# Reading a minibinder interface, swap by swap

The target is the 23S ribosomal RNA m(1)G 745 methyltransferase from Ligilactobacillus.

Target sequence: MKKIDRAKLFIQNNMEIFRCPFCQNKITSLQDNSIVCINGHVINLNKKGTLHLLTHGVRSDYDNKELWNARRTLLQAGLFSPIIEQIIKELPAKKLKIIDVGCGEGTPLINLAKSREKYNDTLIGFDISKDAINLATQNELHPFFCIADLANLPFMDNSIDAIIDIFSPSSYGEFLRVLKNEGKLYKVIPNANYLIELRHLLYGDTGSRKSSYSNDKVLNLFSKHFPNFESKRIRYKFNLTPENFKNLLLMTPLSWGASNEQSEYARQNPLNEITVDVTLLIA

Starting minibinder, 91 residues: SRLERFIKWLRYFLSQVAGMSPVVIALGMIYLAKEYGIDVEDVKDEVESLPGDFDLEEIMEMTEEELEEKLEENDFDINSWIAANRPERSD

The two are predicted to dock like this:
């Protein structure tokens, strides 16, 4: 089945979830390769089976293709696998409508889909990056991937059972709008020791005054919107091959503050393991 | 230079928030400059390239706390983004 035909089937079966980004009203039909809202706005599916659900153009991010390839290699090697496993444990054991906000190249949502295949979930991943979404559509599994904006979620009010947000920006007002009353947000934020070996390798102990990190500001804002939440720490070591270490340097913004000398030192002294230390917030 | 590396990081931020209103993007850019220790005058040209009707001089004069409050009023959790994406400064 062609990617576009699979996407059309997904939309036909799930049309009521989608909201027009231009007028914020419901989608009423799928005509040929296009969705049409109640006010007549038309949005075309592309050949890769995605929707471009933005009201404006996107900036050039041609340098991001190398970044997304590096990130995909690491995520497929399992960099975030224990995080995804914990989210799966926390999800209800039934069919769910799940969105992954800022899904990137899609590996986390695809791995969740594999583990939860028996529930026949409705799975939607979105990102603003065309390069990331193009990579995400190369998979045979059936999450629907689209290009959308966190600030104007293309989903109807009270339509979503679970929102997954792994290191992505948050719009808590939009999250609350689209979540069902019993729906939950699964948000992952890094702790102070996230990638600590790389920080020491690049910057030593004399890094910036901001090298010590606290989740206090994030938690304060989060708790204003979700006053009753659970938190779970997830900490593990991930073994790095030389190739995965190289990809880590490419894909993490942590390394972009390094001088040429610091970057070259790191390339000559590759790490064999890295600490992943995060907090999962459930609300 | 340190400014050049900051501009690279700032453009990465822009690539992730492109759908937000220009005023929210401007607030975020000035907040990031202050957080990273960059003189806000050095990033003025980048912010002026944004479309829209906002008072850049007013935003540039805000304290970090005022910027955070405005970002929260506009439903944007910039500190979650910083936590995941901030480079260390290489002084």
């Amino acid at each position: 089945m062609k990617k576009i035909d699979r996407a059309k089937l997904f939309i036909q079966n799930n049309m009521e979830i989608f909201r027009c980004p231009f007028c914020q009203n419901k989608i009423t039909s799928l005509q040929d390769n296009s969705i049409v809202c109640i006010n007549g706005h038309v949005i075309n599916l592309n050949k890769k089976g995605t929707l471009h659900l933005l009201t404006h153009g996107v900036r050039s991010d041609y340098d991001n293709k190398e970044l997304w390839n590096a990130r995909r290699t690491l995520l497929q090697a399992g960099l975030f696998s224990p995080i995804i496993e914990q989210i799966i444990k926390e999800l209800p054991a039934k069919k769910l409508k799940i969105i992954d906000v800022g899904c990137g190249e899609g590996t986390p949502l695809i791995n969740l889909a594999k583990s939860r295949e028996k529930y026949n979930d409705t799975l939607i991943g979105f990102d603003i990056s065309k390069d990331a979404i193009n990579l995400a559509t190369q998979n045979e599994l059936h999450p629907f991937f689209c290009i959308a904006d966190l600030a104007n979620l293309p989903f109807m009010d009270n339509s979503i059972d679970a929102i997954i947000d792994i290191f992505s920006p948050s719009s808590y007002g939009e999250f609350l709008r689209v979540l069902k009353n019993e729906g939950k947000l699964y948000k992952v934020i890094p702790n102070a020791n996230y990638l600590i070996e790389l920080r020491h390798l690049l910057y030593g102990d004399t890094g910036s005054r901001k090298s010590s990190y606290s989740n206090d500001k994030v938690l304060n804002l989060f708790s204003k919107h979700f006053p009753n939440f659970e938190s779970k720490r997830i900490r593990y070591k991930f073994n790095l091959t030389p190739e995965n270490f190289k990809n880590l340097l490419l894909m993490t913004p942590l390394s972009w503050g390094a001088s040429n000398e610091q970057s070259e030192y790191a390339r000559q002294n590759p790490l064999n393991e890295i600490t992943v230390d995060v907090t999962l917030l459930i609300a | 230079s340190r400014l050049e590396r900051f501009i690279k990081w700032l453009r990465y931020f822009l690539s992730q928030v492109a759908g937000m209103s220009p005023v929210v993007i401007a607030l975020g850019m000035i907040y990031l400059a202050k957080e990273y220790g960059i003189d806000v005058e050095d990033v003025k040209d980048e912010v002026e390239s944004l479309p829209g009707d906002f008072d850049l001089e007013e935003i540039m004069e805000m304290t970090e706390e005022e910027l955070e409050e405005k970002l929260e009023e506009n439903d944007f959790d910039i500190n979650s983004w910083i936590a995941a994406n901030r480079p260390e400064r290489s002084d």

The binder's Asp75 and Asp77 hydrogen-bond to the target stretch from Ser170 to Glu174, while its Glu68 and Glu72 form salt bridges with target Lys217 and Lys224. Binder helix 6 lies across target Phe167, Pro169 and Pro190, and the loop after it reaches target Tyr203 and Ser208. Binder helix 1 rests against target Pro253, Trp256 and Gly257.

However plausible they look, all structures and binding effects here are computed predictions, not measurements. Each candidate is compared with the parent, meaning the best design so far, and every swap is made in the binder.

## E88I

Suppose we introduce E88I. What happens to binding?

Prediction: Binding decreases.

Binder Glu88, in the loop after helix 6, rests against target Tyr203. Isoleucine keeps that contact and also reaches target Leu254, so the contacts alone do not explain the loss. A flexible, polar side chain may suit this spot better than a branched hydrophobic one. The parent keeps Glu88.

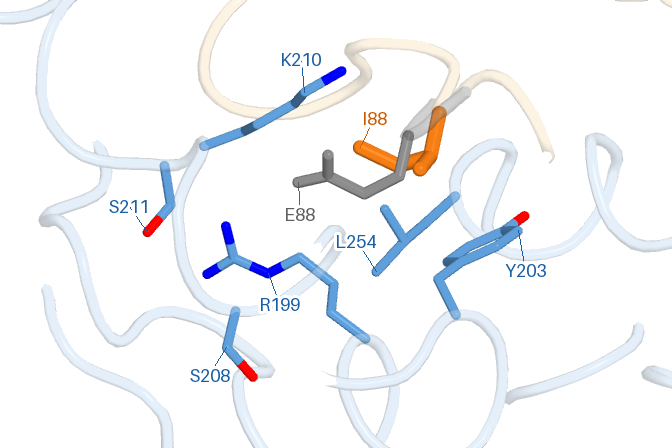
E88I near target Arg199, Tyr203 and Leu254, with the old side chain gray, the new one orange and target residues blue. Here and below, any dashes link polar atoms that lie close in one sampled model; a bond that most other predictions lack is treated as absent in the text.

## G19E and E88Y

Could G19E with E88Y give the binder a tighter hold on the target?

Prediction: No, a far looser hold.

In the parent, loop residue Gly19 grazes target His56, Ile128 and Asp149, and binder Glu88 meets target Tyr203. The candidate cannot be placed reliably, so its contacts are unknown. Glutamate might crowd the space beside the glycine or repel target Asp149, but either swap could be responsible. Neither is kept.

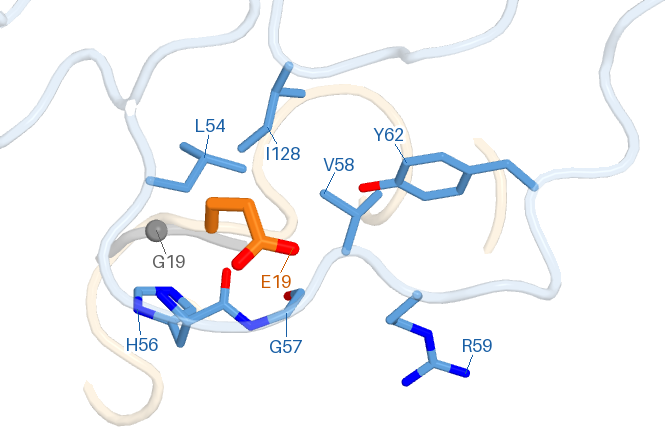
G19E beside target His56, Val58 and Ile128.

## G19N and A84S

If G19N and A84S were made, would binding suffer?

Prediction: Yes, binding would suffer badly.

Asparagine adds bulk at the binder's loop glycine. Serine adds a hydroxyl where Ala84 of helix 6 sits against the nonpolar target residues Phe167 and Pro190. Burying a hydroxyl without a partner is generally costly, but with paired swaps and no dependable pose, the cause stays open. Both are dropped.

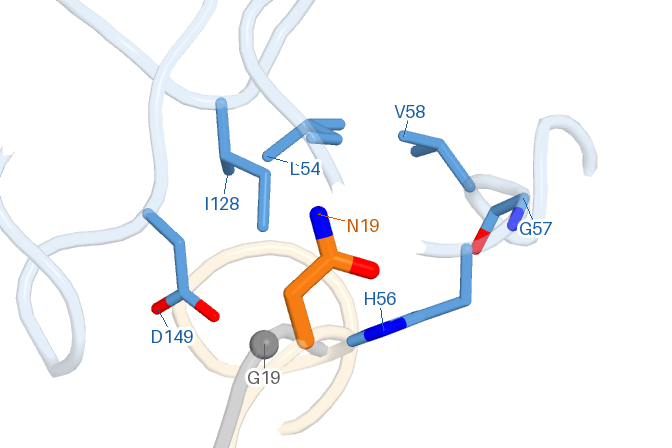
G19N beside target His56, Ile128 and Asp149.

## E88P

What would you expect if E88P were applied to the binder?

Prediction: Expect weaker binding.

Proline replaces the glutamate lying against target Tyr203, and the modelled placement becomes uncertain. Like isoleucine, it removes a negative charge and restricts the backbone, either of which may matter in this loop. Glu88 stays.

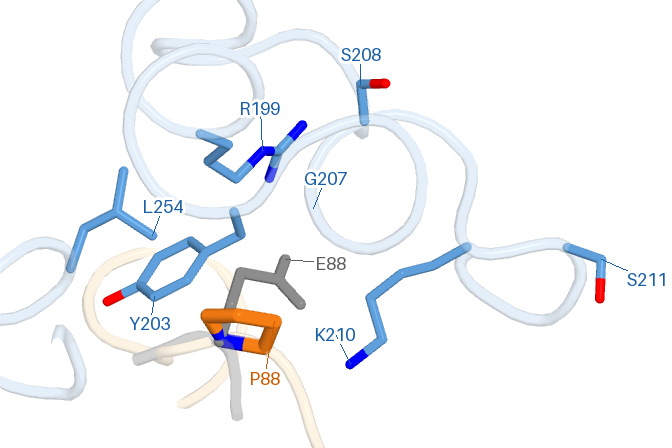
E88P near target Arg199, Tyr203 and Ser208.

## S80N

Say S80N goes in. What happens to binding?

Prediction: Binding decreases.

Ser80, on binder helix 6, hydrogen-bonds to target Lys187 and touches target Val218. Asparagine is also polar, but it is longer and may not fit the same geometry. There is no trustworthy pose to check this against. The parent is unchanged.

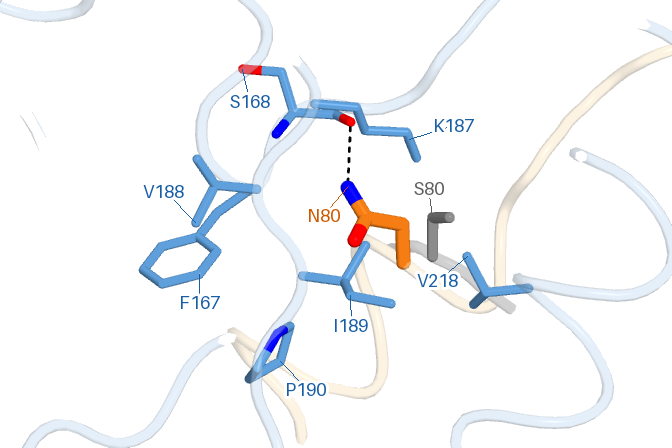
S80N among target Phe167, Lys187 and Val218.

## R89L

Could R89L tighten the binder's hold?

Prediction: Yes, a tighter hold.

Arg89, in the binder's terminal loop, leans on target Ser208, whereas leucine only brushes target Gly257. Look instead at its neighbors. Binder Ser90 gains a backbone-to-backbone hydrogen bond with target Gly257 and a hydrogen bond to target Gln262, and binder Glu88 reaches target Leu254.

Packing is lost between binder Glu68 and target Lys217, and between binder Ala83 and target Pro190. The net gain may come from a better-seated loop. R89L joins the parent.

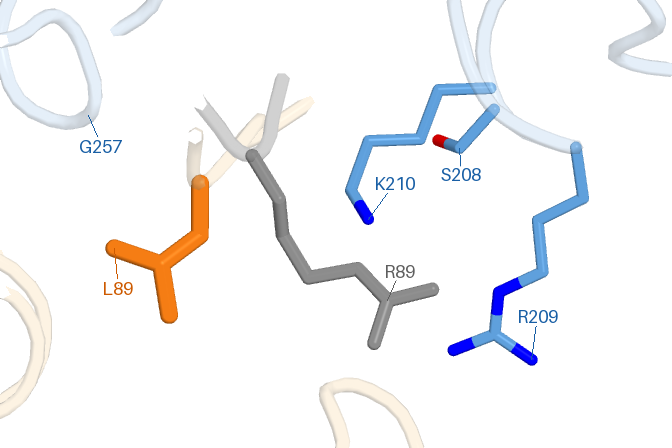
R89L with target Ser208, Arg209, Lys210 and Gly257.

## M20Y and N79H

If M20Y and N79H were made, would binding suffer?

Prediction: No, binding would improve.

The parent's loop residue Met20 touches target Leu150, while tyrosine lies against target Ala151 and hydrogen-bonds to Ser171. On helix 6, histidine keeps Asn79's contact with target Lys217 and extends to target Val218, plausibly because its ring covers more surface. This candidate alone cannot divide the credit. Both swaps carry forward.

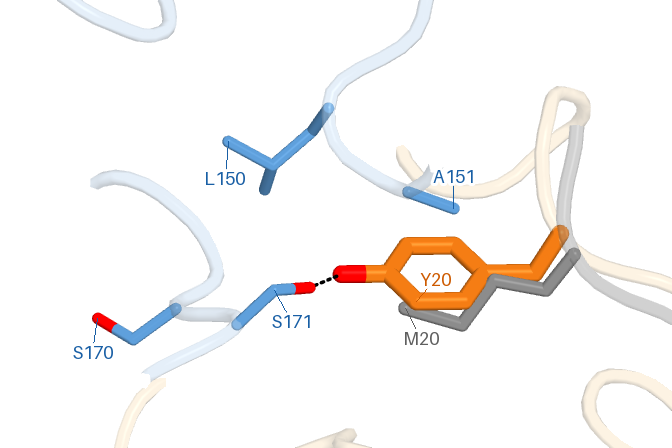
M20Y beside target Leu150, Ala151 and Ser171.

## A18Y and N85Y

What would you expect from A18Y together with N85Y?

Prediction: Expect much weaker binding.

Both positions lie in binder loops. Ala18 skims target His56, Val58 and Ile128, and its replacement presses against Ile128. Position 85 touches target Pro253 before and after, while binder Arg86 loses contact with target Pro190. The large rings may push the binder out of its seat, though neither can be blamed individually. Both are discarded.

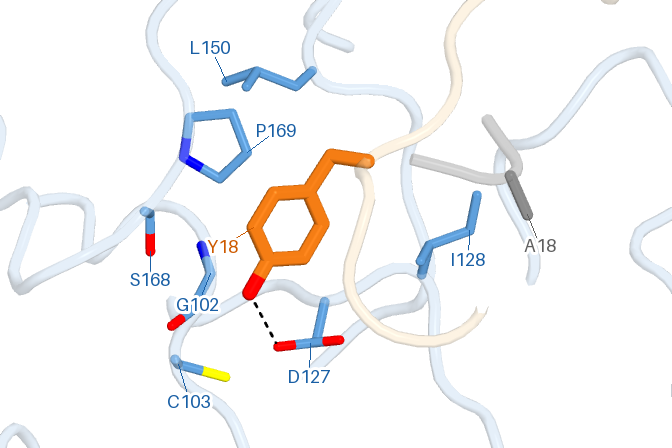
A18Y near target Ile128, Leu150 and Pro169, with the old binder laid onto the new pose.

## P87I

Suppose we introduce P87I. How does binding respond?

Prediction: Binding increases.

Binder Pro87 has no lasting target contact, and isoleucine only grazes target Pro253 and Gly257. Next door, the backbone of binder Glu88 gains a hydrogen bond to target Tyr203. Meanwhile, binder Tyr12 leaves target Pro253, and binder Arg86 loses its contacts with target Pro190 and Asn191. Removing proline's constraint may let the loop settle more comfortably. P87I enters the parent.

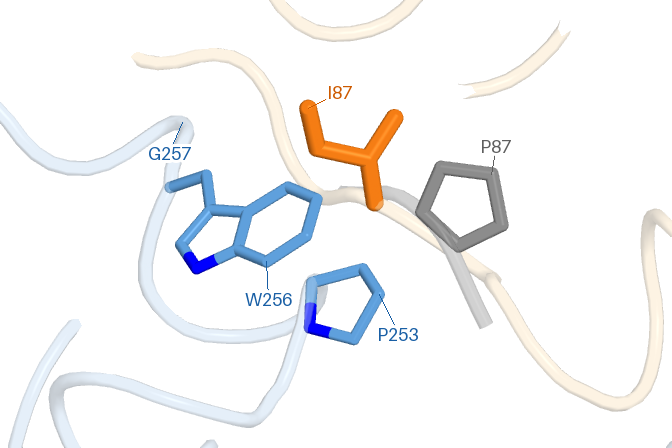
P87I near target Pro253, Trp256 and Gly257.

## A83M

Could A83M give the binder a firmer hold?

Prediction: No, the hold stays similar.

In this parent, Ala83 of helix 6 touches target Pro190. Methionine keeps that contact and stretches to target Tyr213, Ser214, Asn215 and Val218. Binder Arg86 and Glu88 also gain hydrogen bonds, to target Leu254 and Tyr213 respectively. More contact need not mean a better design, perhaps because ordering a flexible side chain has a cost. Ala83 stays.

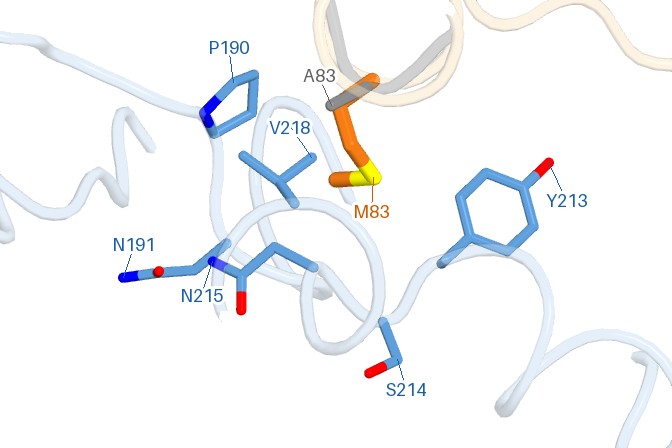
A83M among target Pro190, Tyr213, Asn215 and Val218.

## A83E

If A83E were made, would binding suffer?

Prediction: No, it would hold steady.

Glutamate retains alanine's contact with target Pro190 and adds Val218, while binder Arg86 gains hydrogen bonds to the target backbone at Asn191 and Leu254. Taken with methionine, this suggests a roomy position with little preference among the side chains tried. The swap is not adopted.

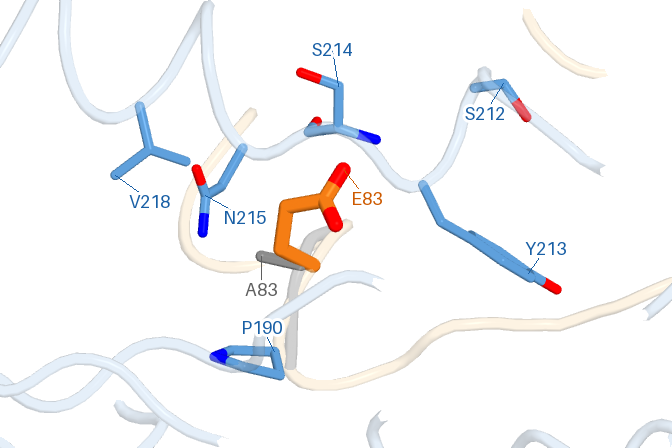
A83E near target Pro190, Tyr213 and Val218.

## Y20M

What would you expect if Y20M restored the starting methionine?

Prediction: Expect roughly unchanged binding.

Tyrosine's hydrogen bond to target Ser171 disappears, and methionine makes only glancing contact with target His56, Asp149, Ala151 and Ser171. In possible compensation, the backbone of binder Gly19 hydrogen-bonds to target His56, and binder Phe76 and Trp81 settle against target Pro169.

Tyrosine looks dispensable, which points to N79H as the likelier source of their shared gain, although P87I has since changed the background. The parent keeps Tyr20.

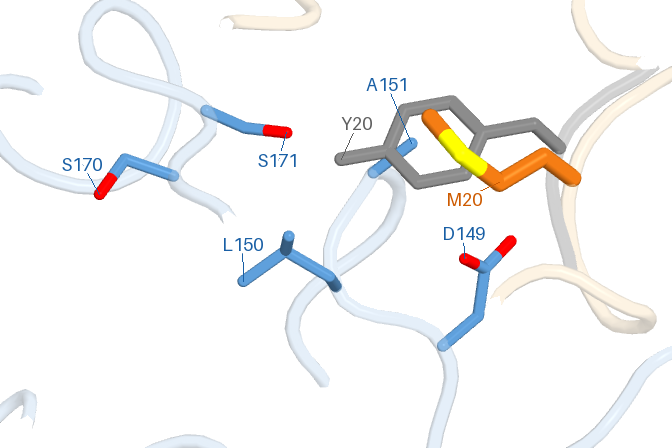
Y20M beside target Asp149, Ala151 and Ser171.

## D77V and H79E

Say D77V and H79E go in together. What happens to binding?

Prediction: Binding decreases sharply.

In the loop before helix 6, valine preserves Asp77's backbone hydrogen bond with target Ser170 and its packing against target Ser170, Tyr172 and Leu221. It cannot make the side-chain hydrogen bond to Tyr172. At binder position 79, glutamate still touches target Lys217 but loses Val218, and forms no salt bridge despite the nearby lysine. Either loss, or both, could explain the drop. Neither swap is kept.

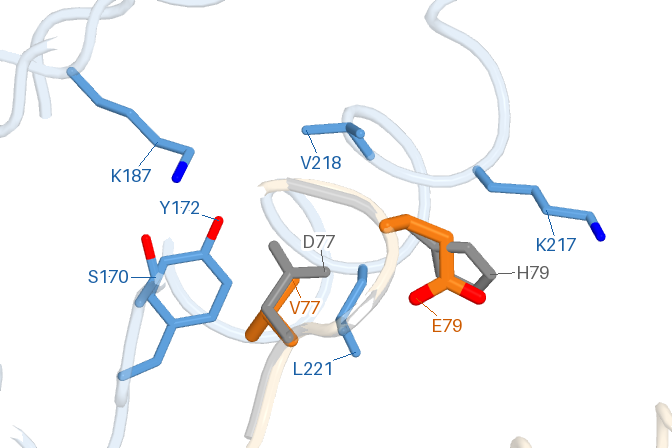
D77V and H79E with target Ser170, Tyr172, Lys217 and Val218.

## S49E

Could S49E give the binder a tighter hold?

Prediction: No, the hold stays about the same.

Ser49, on binder helix 3, scarcely reaches target Arg59, while glutamate forms a salt bridge with it. Such pairs often gain little, because both charges give up favorable interactions with water, and that may apply here. Ser49 stays.

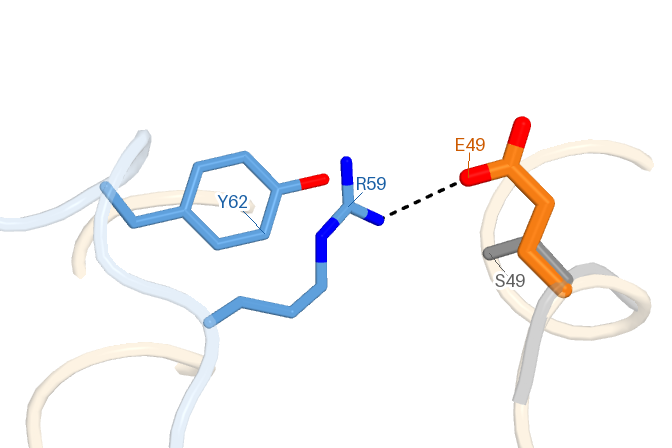
S49E near target Arg59 and Tyr62.

## What this target wants from a binder

The best design carries M20Y, N79H, P87I and R89L. It is predicted to bind far better than the start, and its interface is modelled with confidence.

Final sequence: SRLERFIKWLRYFLSQVAGYSPVVIALGMIYLAKEYGIDVEDVKDEVESLPGDFDLEEIMEMTEEELEEKLEENDFDIHSWIAANRIELSD

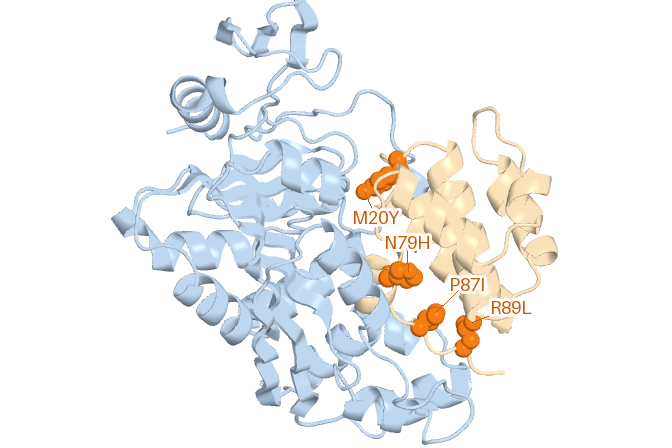
The whole final complex, with the target pale blue, the binder pale orange and side chains that differ from the start as orange spheres.

The predictions favor a polar anchor, with binder Asp77 hydrogen-bonded to target Tyr172 and a compact Ser80 to target Lys187, alongside a His79 ring spanning target Lys217 and Val218. Binder Asp75's hydrogen bonds, the salt bridges from Glu68 and Glu72, and helix 1's contacts with target Tyr62 and Trp256 also carry the modelled interface, though no swap tests them.

In the binder's terminal loop, the predictions favor glutamate at 88, against target Arg199 and Tyr203, flanked by the aliphatic Ile87 and Leu89. These seem to help mainly by positioning their neighbors, including Ser90, for hydrogen bonds. Binder positions 20, 49 and 83 tolerate the alternatives tried, without predicted gain.

The predictions argue against isoleucine or proline at binder position 88, and asparagine at 80. More tentatively, since the evidence comes from paired swaps, they favor keeping Ala18, Gly19 and Ala84 small and free of polar side chains, and avoiding valine at 77, glutamate at 79 and tyrosine at 85 or 88.